Researcher: The target is a DUF3558 domain-containing protein from a Vulcanimicrobiota bacterium: MSAARETDMLALFLAGAIQGAAPLLPPPWQQLTPASETEYARYTRAEPDGTTSIVSASSKVCDCKPTDAVRQLSATLNQVSGVSVKSDVTTMCGQTAQHLIALGVAQPDIPTRRNVDVFFFRQGKSMYAFTYTFTAAAPLPDAENALTSFCQSS

The starting design is a 66-residue minibinder: MSELEKEYEKYLEKLEKLYEKTGNENPIQYIVDLRLAFMTFDEELLKELIKEAVKFIKKIEKELKQ

Computed backbone of the complex, before any changes:
Amino acid sequence: MSAARETDMLALFLAGAIQGAAPLLPPPWQQLTPASETEYARYTRAEPDGTTSIVSASSKVCDCKPTDAVRQLSATLNQVSGVSVKSDVTTMCGQTAQHLIALGVAQPDIPTRRNVDVFFFRQGKSMYAFTYTFTAAAPLPDAENALTSFCQSS
Amino acid sequence: MSELEKEYEKYLEKLEKLYEKTGNENPIQYIVDLRLAFMTFDEELLKELIKEAVKFIKKIEKELKQ
Repeated sequence: MSAARETDMLALFLAGAIQGAAPLLPPPWQQLTPASETEYARYTRAEPDGTTSIVSASSKVCDCKPTDAVRQLSATLNQVSGVSVKSDVTTMCGQTAQHLIALGVAQPDIPTRRNVDVFFFRQGKSMYAFTYTFTAAAPLPDAENALTSFCQSS
Repeated sequence: MSELEKEYEKYLEKLEKLYEKTGNENPIQYIVDLRLAFMTFDEELLKELIKEAVKFIKKIEKELKQ
């Protein structure tokens, strides 16, 4: 699905801004239909090098811990050859956030590897996941910074 | 525990056992995708990934019976 999702991201990007509502991100970001009921923002951007960037935000009411999410993901990713995983603690939406970047994540039966840049943090009773998915060689700072537009009051 | 979370745990366990049995990285690649979708709360993607993992598990189990 990650490979199908990347392929679907390209197709959805070509279909354009289906929603057209008051967007959280300006052009050239195009709004996509959220992937689930827990996802409240999803945007795509075609990059000059022909790659695609996807940014999204999800939240769930839970007792979930950001440190557990990073720990479990890191452990799994370190079992896969050719993946570079880094994590650190930072700030997102005024909260302490766990930040994980995984480069070169393999996909079954798909030759293209993808990269994932994700922030996990708590606000109120919910855990949030802000995700930047890309296939460019390195993360684009302005795309990563776009995640800050998904911060919610309260 | 939701039905989706129960299926997620079930198929993670099956994939781990297949990795141990075969030494093939493909089961681990499915586990990565499942965990990413689960931890980022992408439930629709998780459902689709479980369907793909089931197809993969059936294929490998059939090959192991040969």

Where do they meet?

Modeller: The binder's helix 2 lies along a target helix bearing Q72, L73 and T76, and reaches target S81, P108 and R114. In the following loop, binder F41 rests against the target's S58–K60 strand. All structures and binding changes here are computed predictions, not measurements.

Researcher: Tell me whether T40V/L45S affects binding.

Modeller: It seems to: predicted binding weakens, so the starting design stays. Ending helix 2, V40 keeps threonine's backbone hydrogen bond to target S58 and its packing against F120 and A129. Position 45, in helix 3, makes no lasting target contact either way. The contacts don't explain the loss.

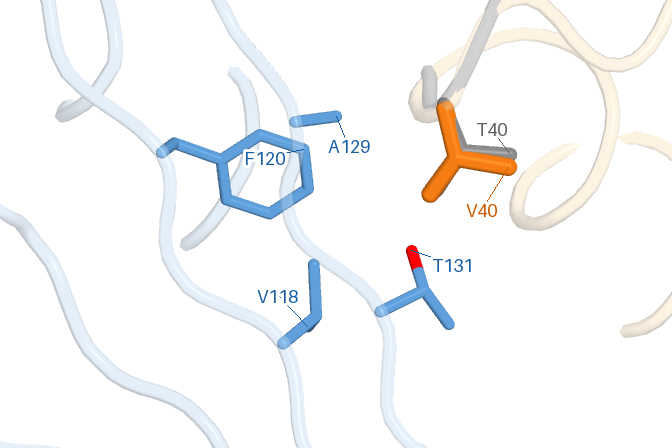
T40V near target V118, F120, A129 and T131, with the old side chain gray, the new one orange and target residues blue. These views use one predicted model apiece and draw its polar contacts as dashes; the discussion ignores those that don't recur across predictions.

Researcher: How does V32E/T40F alter recognition of the target?

Modeller: Predicted recognition worsens greatly, and the binder cannot be placed reliably. V32, in helix 2, sits against target T76 and L77, where a charge may be costly, while phenylalanine may overcrowd T40's space beside target F120 and A129. Either substitution could be responsible.

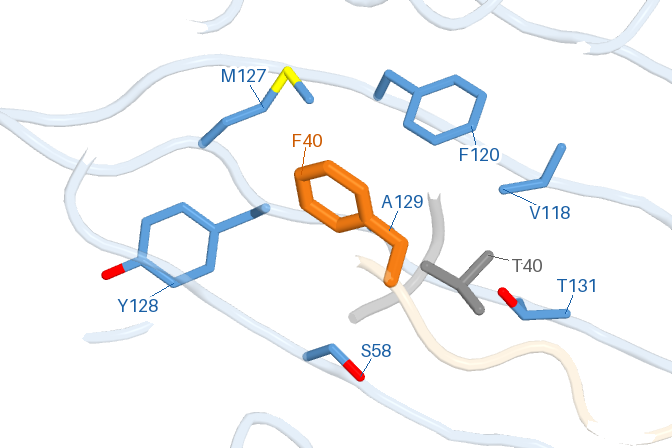
T40F near target S58, F120, M127 and A129.

Researcher: Rate Y30E as positive, negative or null for affinity.

Modeller: Strongly negative, by prediction. The helix 2 tyrosine leans on target P108, and with glutamate no dependable arrangement emerges. A carboxylate is probably a poor partner for proline's nonpolar ring.

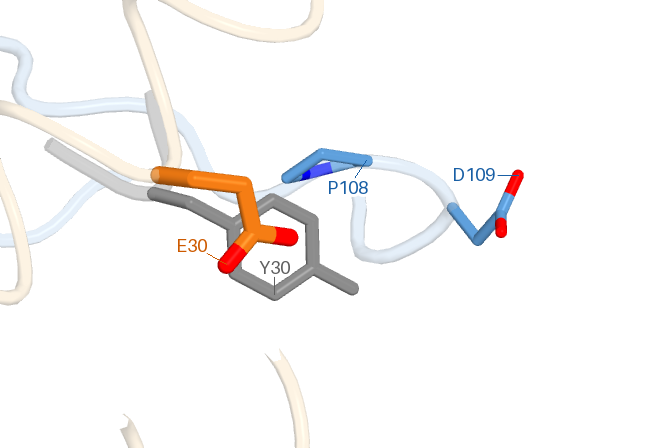
Y30E near target P108 and D109.

Researcher: Report the expected outcome of E25Q/F41T relative to the running best.

Modeller: Likely much impaired, leaving the binding geometry uncertain. E25, in helix 2, hydrogen-bonds to target S81, and F41 covers target S58–K60, C64 and M127. Removing the ring plausibly empties that patch, though the lost charge may matter too.

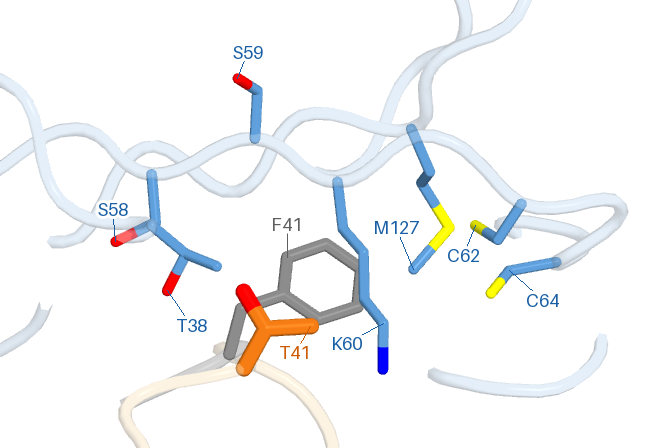
F41T, with the variant laid onto the earlier design's pose, near target S58, K60, C64 and M127.

Researcher: Does M39F affect how the binder binds?

Modeller: It seems to: predicted binding improves greatly, making this the running best. Late in helix 2, phenylalanine meets the same target residues as methionine: A69, Q72, L73 and F120. Its broad, rigid ring may fill that largely nonpolar site better. Binder R35 also gains a hydrogen bond to the backbone of target Q72.

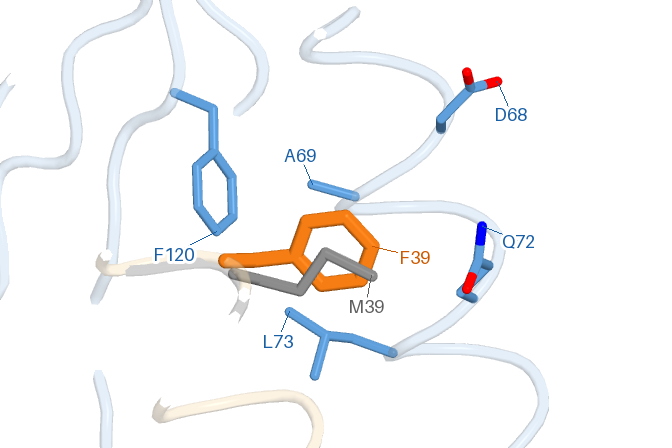
M39F near target A69, Q72, L73 and F120.

Researcher: With F39 in place, how does E25D alter recognition?

Modeller: Modelled recognition worsens. Glutamate lies against target V80 and S81 and hydrogen-bonds to both the side chain and backbone of S81. Aspartate keeps only the side-chain bond, suggesting that the same charge with less reach is insufficient.

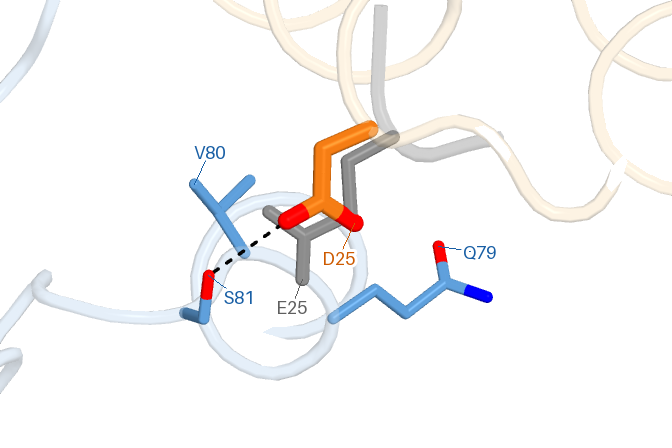
E25D near target Q79, V80 and S81.

Researcher: Is R35T positive, negative or null for affinity?

Modeller: The prediction is strongly negative, with no trustworthy placement. From the middle of helix 2, arginine hydrogen-bonds to target T76 and the Q72 backbone. Threonine is probably too short to bridge them, and it is less suited to a helix.

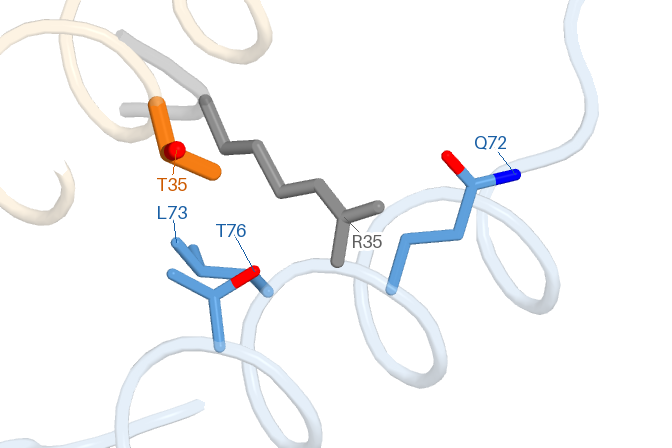
R35T near target Q72, L73 and T76.

Researcher: Report the expected outcome of E43S.

Modeller: Likely comparable to the running best, so E43 stays. Either residue at this helix 3 position only grazes target S36. A salt bridge appears between binder E5 and target K60, without evident benefit.

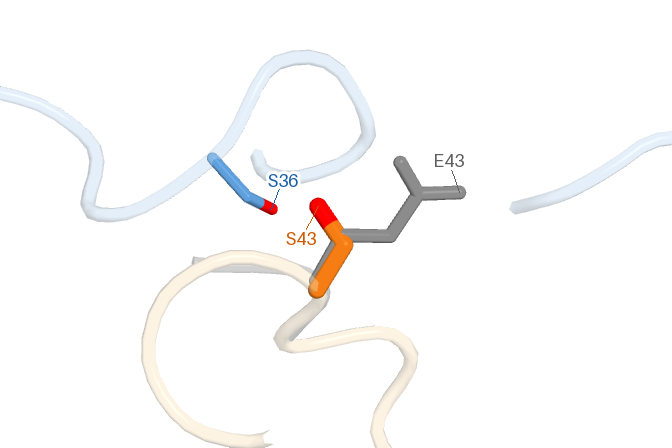
E43S near target S36.

Researcher: Tell me whether Q29L affects binding.

Modeller: It seems to: predicted binding improves, and L29 joins F39 in the running best. The helix 2 glutamine contacts only target P108, whereas leucine also reaches V80 and A106. A hydrocarbon side chain presumably suits these nonpolar loop residues better than an amide does.

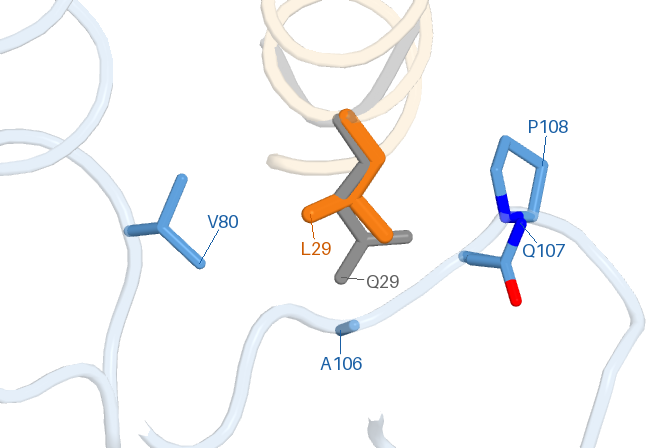
Q29L near target V80, A106 and P108.

Researcher: How does Y19F alter recognition?

Modeller: Predicted recognition is essentially unchanged, and Y19 stays. Both rings merely brush target Q79 from helix 1, so the hydroxyl seems to contribute little.

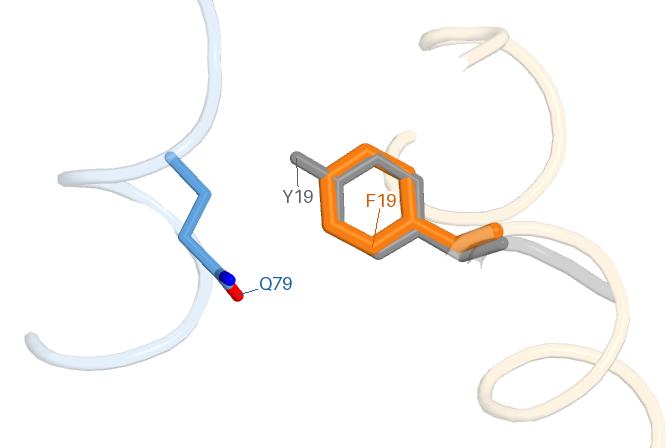
Y19F near target Q79.

Researcher: Rate E25R for affinity.

Modeller: Strongly negative, as modelled. Glutamate's hydrogen bonds to target S81 and its packing against V80 disappear, and arginine finds no lasting replacement. Its side chain donates hydrogen bonds where the target apparently needs an acceptor.

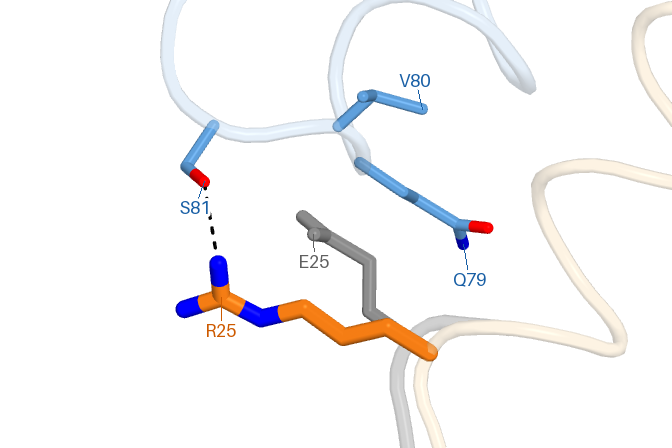
E25R near target Q79, V80 and S81.

Researcher: Report the expected outcome of Y30L/D33E.

Modeller: Likely improved, and both helix 2 substitutions enter the running best. L30 retains tyrosine's contact with target P108, so an aromatic ring appears unnecessary. E33 keeps aspartate's salt bridge to target R114 and, being longer, also lies against Q107. Binder L36 loses touch with target V116. Neither substitution can be credited alone.

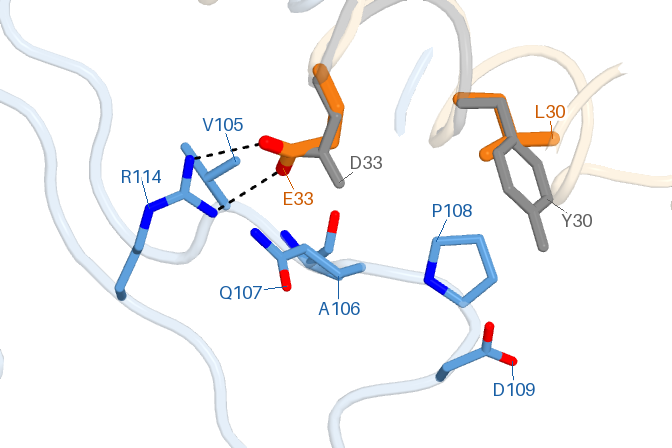
Y30L/D33E near target Q107, P108 and R114.

Researcher: Does V32A affect binding?

Modeller: It seems to: predicted binding weakens. Valine touches target T76 and L77, while alanine reaches only L77, probably leaving a gap between the helices.

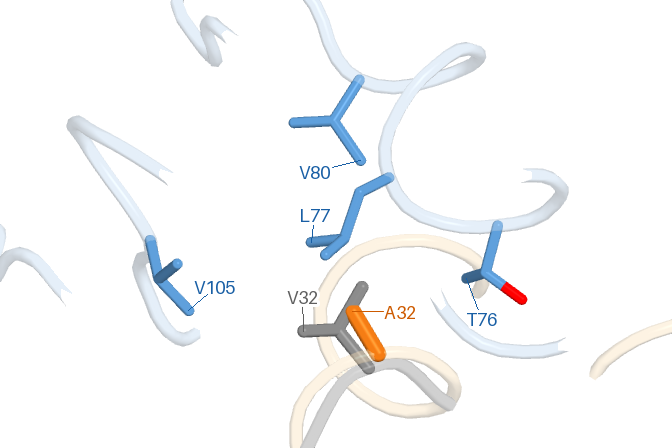
V32A near target T76, L77, V80 and V105.

Researcher: How does F41I alter recognition?

Modeller: Computed recognition worsens. Isoleucine stays against target T38 and S58–K60, and adds a backbone hydrogen bond to S58, but loses C62, C64 and M127. The longer, flat ring seems necessary to reach those sulfur-containing residues.

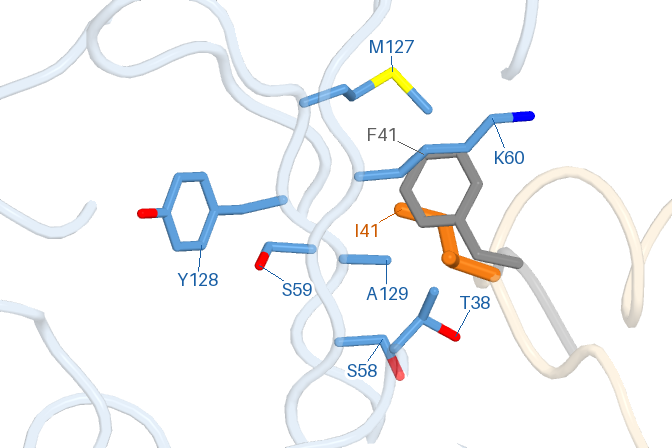
F41I near target T38, S58, K60 and M127.

Researcher: Rate I28L as positive, negative or null.

Modeller: Null for predicted affinity, so I28 stays. Early in helix 2, leucine keeps isoleucine's contacts with target Q79 and V80 and adds T76. An extra contact need not bring a gain.

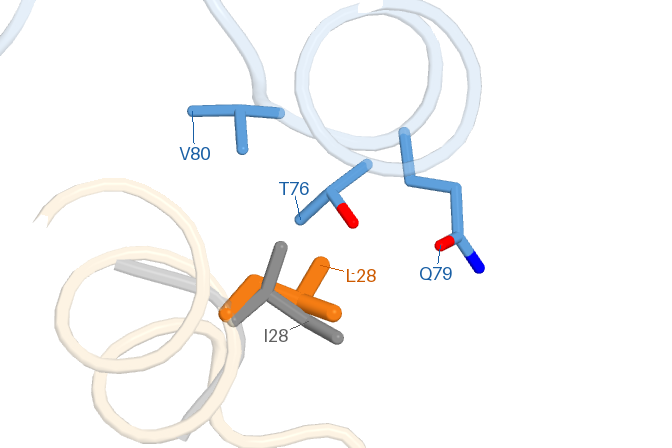
I28L near target T76, Q79 and V80.

Researcher: What is the expected outcome of E5D?

Modeller: Likely comparable to the running best, and it is not carried forward. Neither acid engages the target consistently from this helix 1 position.

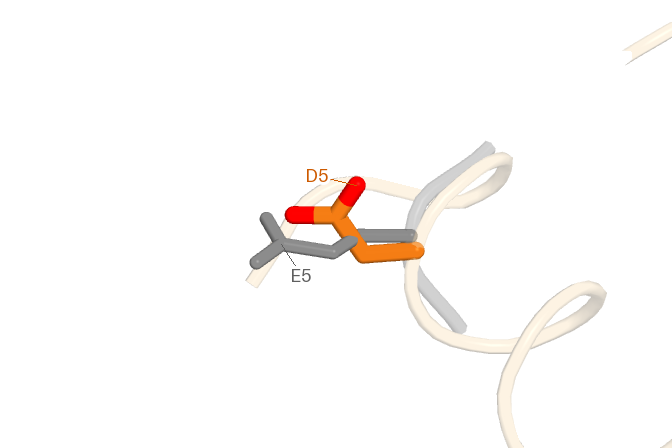
E5D, with no target residue close enough to be drawn.

Researcher: Which design is best overall?

Modeller: The one carrying Q29L/Y30L/D33E/M39F, which has a confidently modelled interface and is predicted to bind far better than the start: MSELEKEYEKYLEKLEKLYEKTGNENPILLIVELRLAFFTFDEELLKELIKEAVKFIKKIEKELKQ

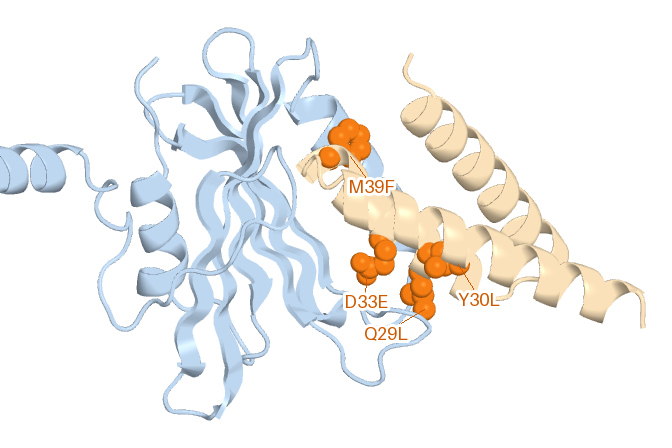
The final complex, with the target pale blue, the binder pale orange and side chains that differ from the start as orange spheres.

Researcher: What does this target want from a binder?

Modeller: The predictions favor a well-filled nonpolar face along helix 2 and the following loop. That means phenylalanine at 39 against target A69 and F120, phenylalanine at 41 reaching target C62, C64 and M127, and valine at 32 against target T76 and L77. Leucine at 29 and a hydrophobic side chain at 30 cover target P108.

They also favor polar side chains with enough reach: glutamate at 25 for target S81, arginine at 35 for target Q72 and T76, and an acid at 33 for target R114.

They disfavor shortening E25 or reversing its charge, placing an acid at 30, and shrinking V32, R35 or F41. Binder T40 is safest kept, although its replacements appear only alongside other substitutions. The changes tried at binder positions 5, 19, 28 and 43 make little predicted difference.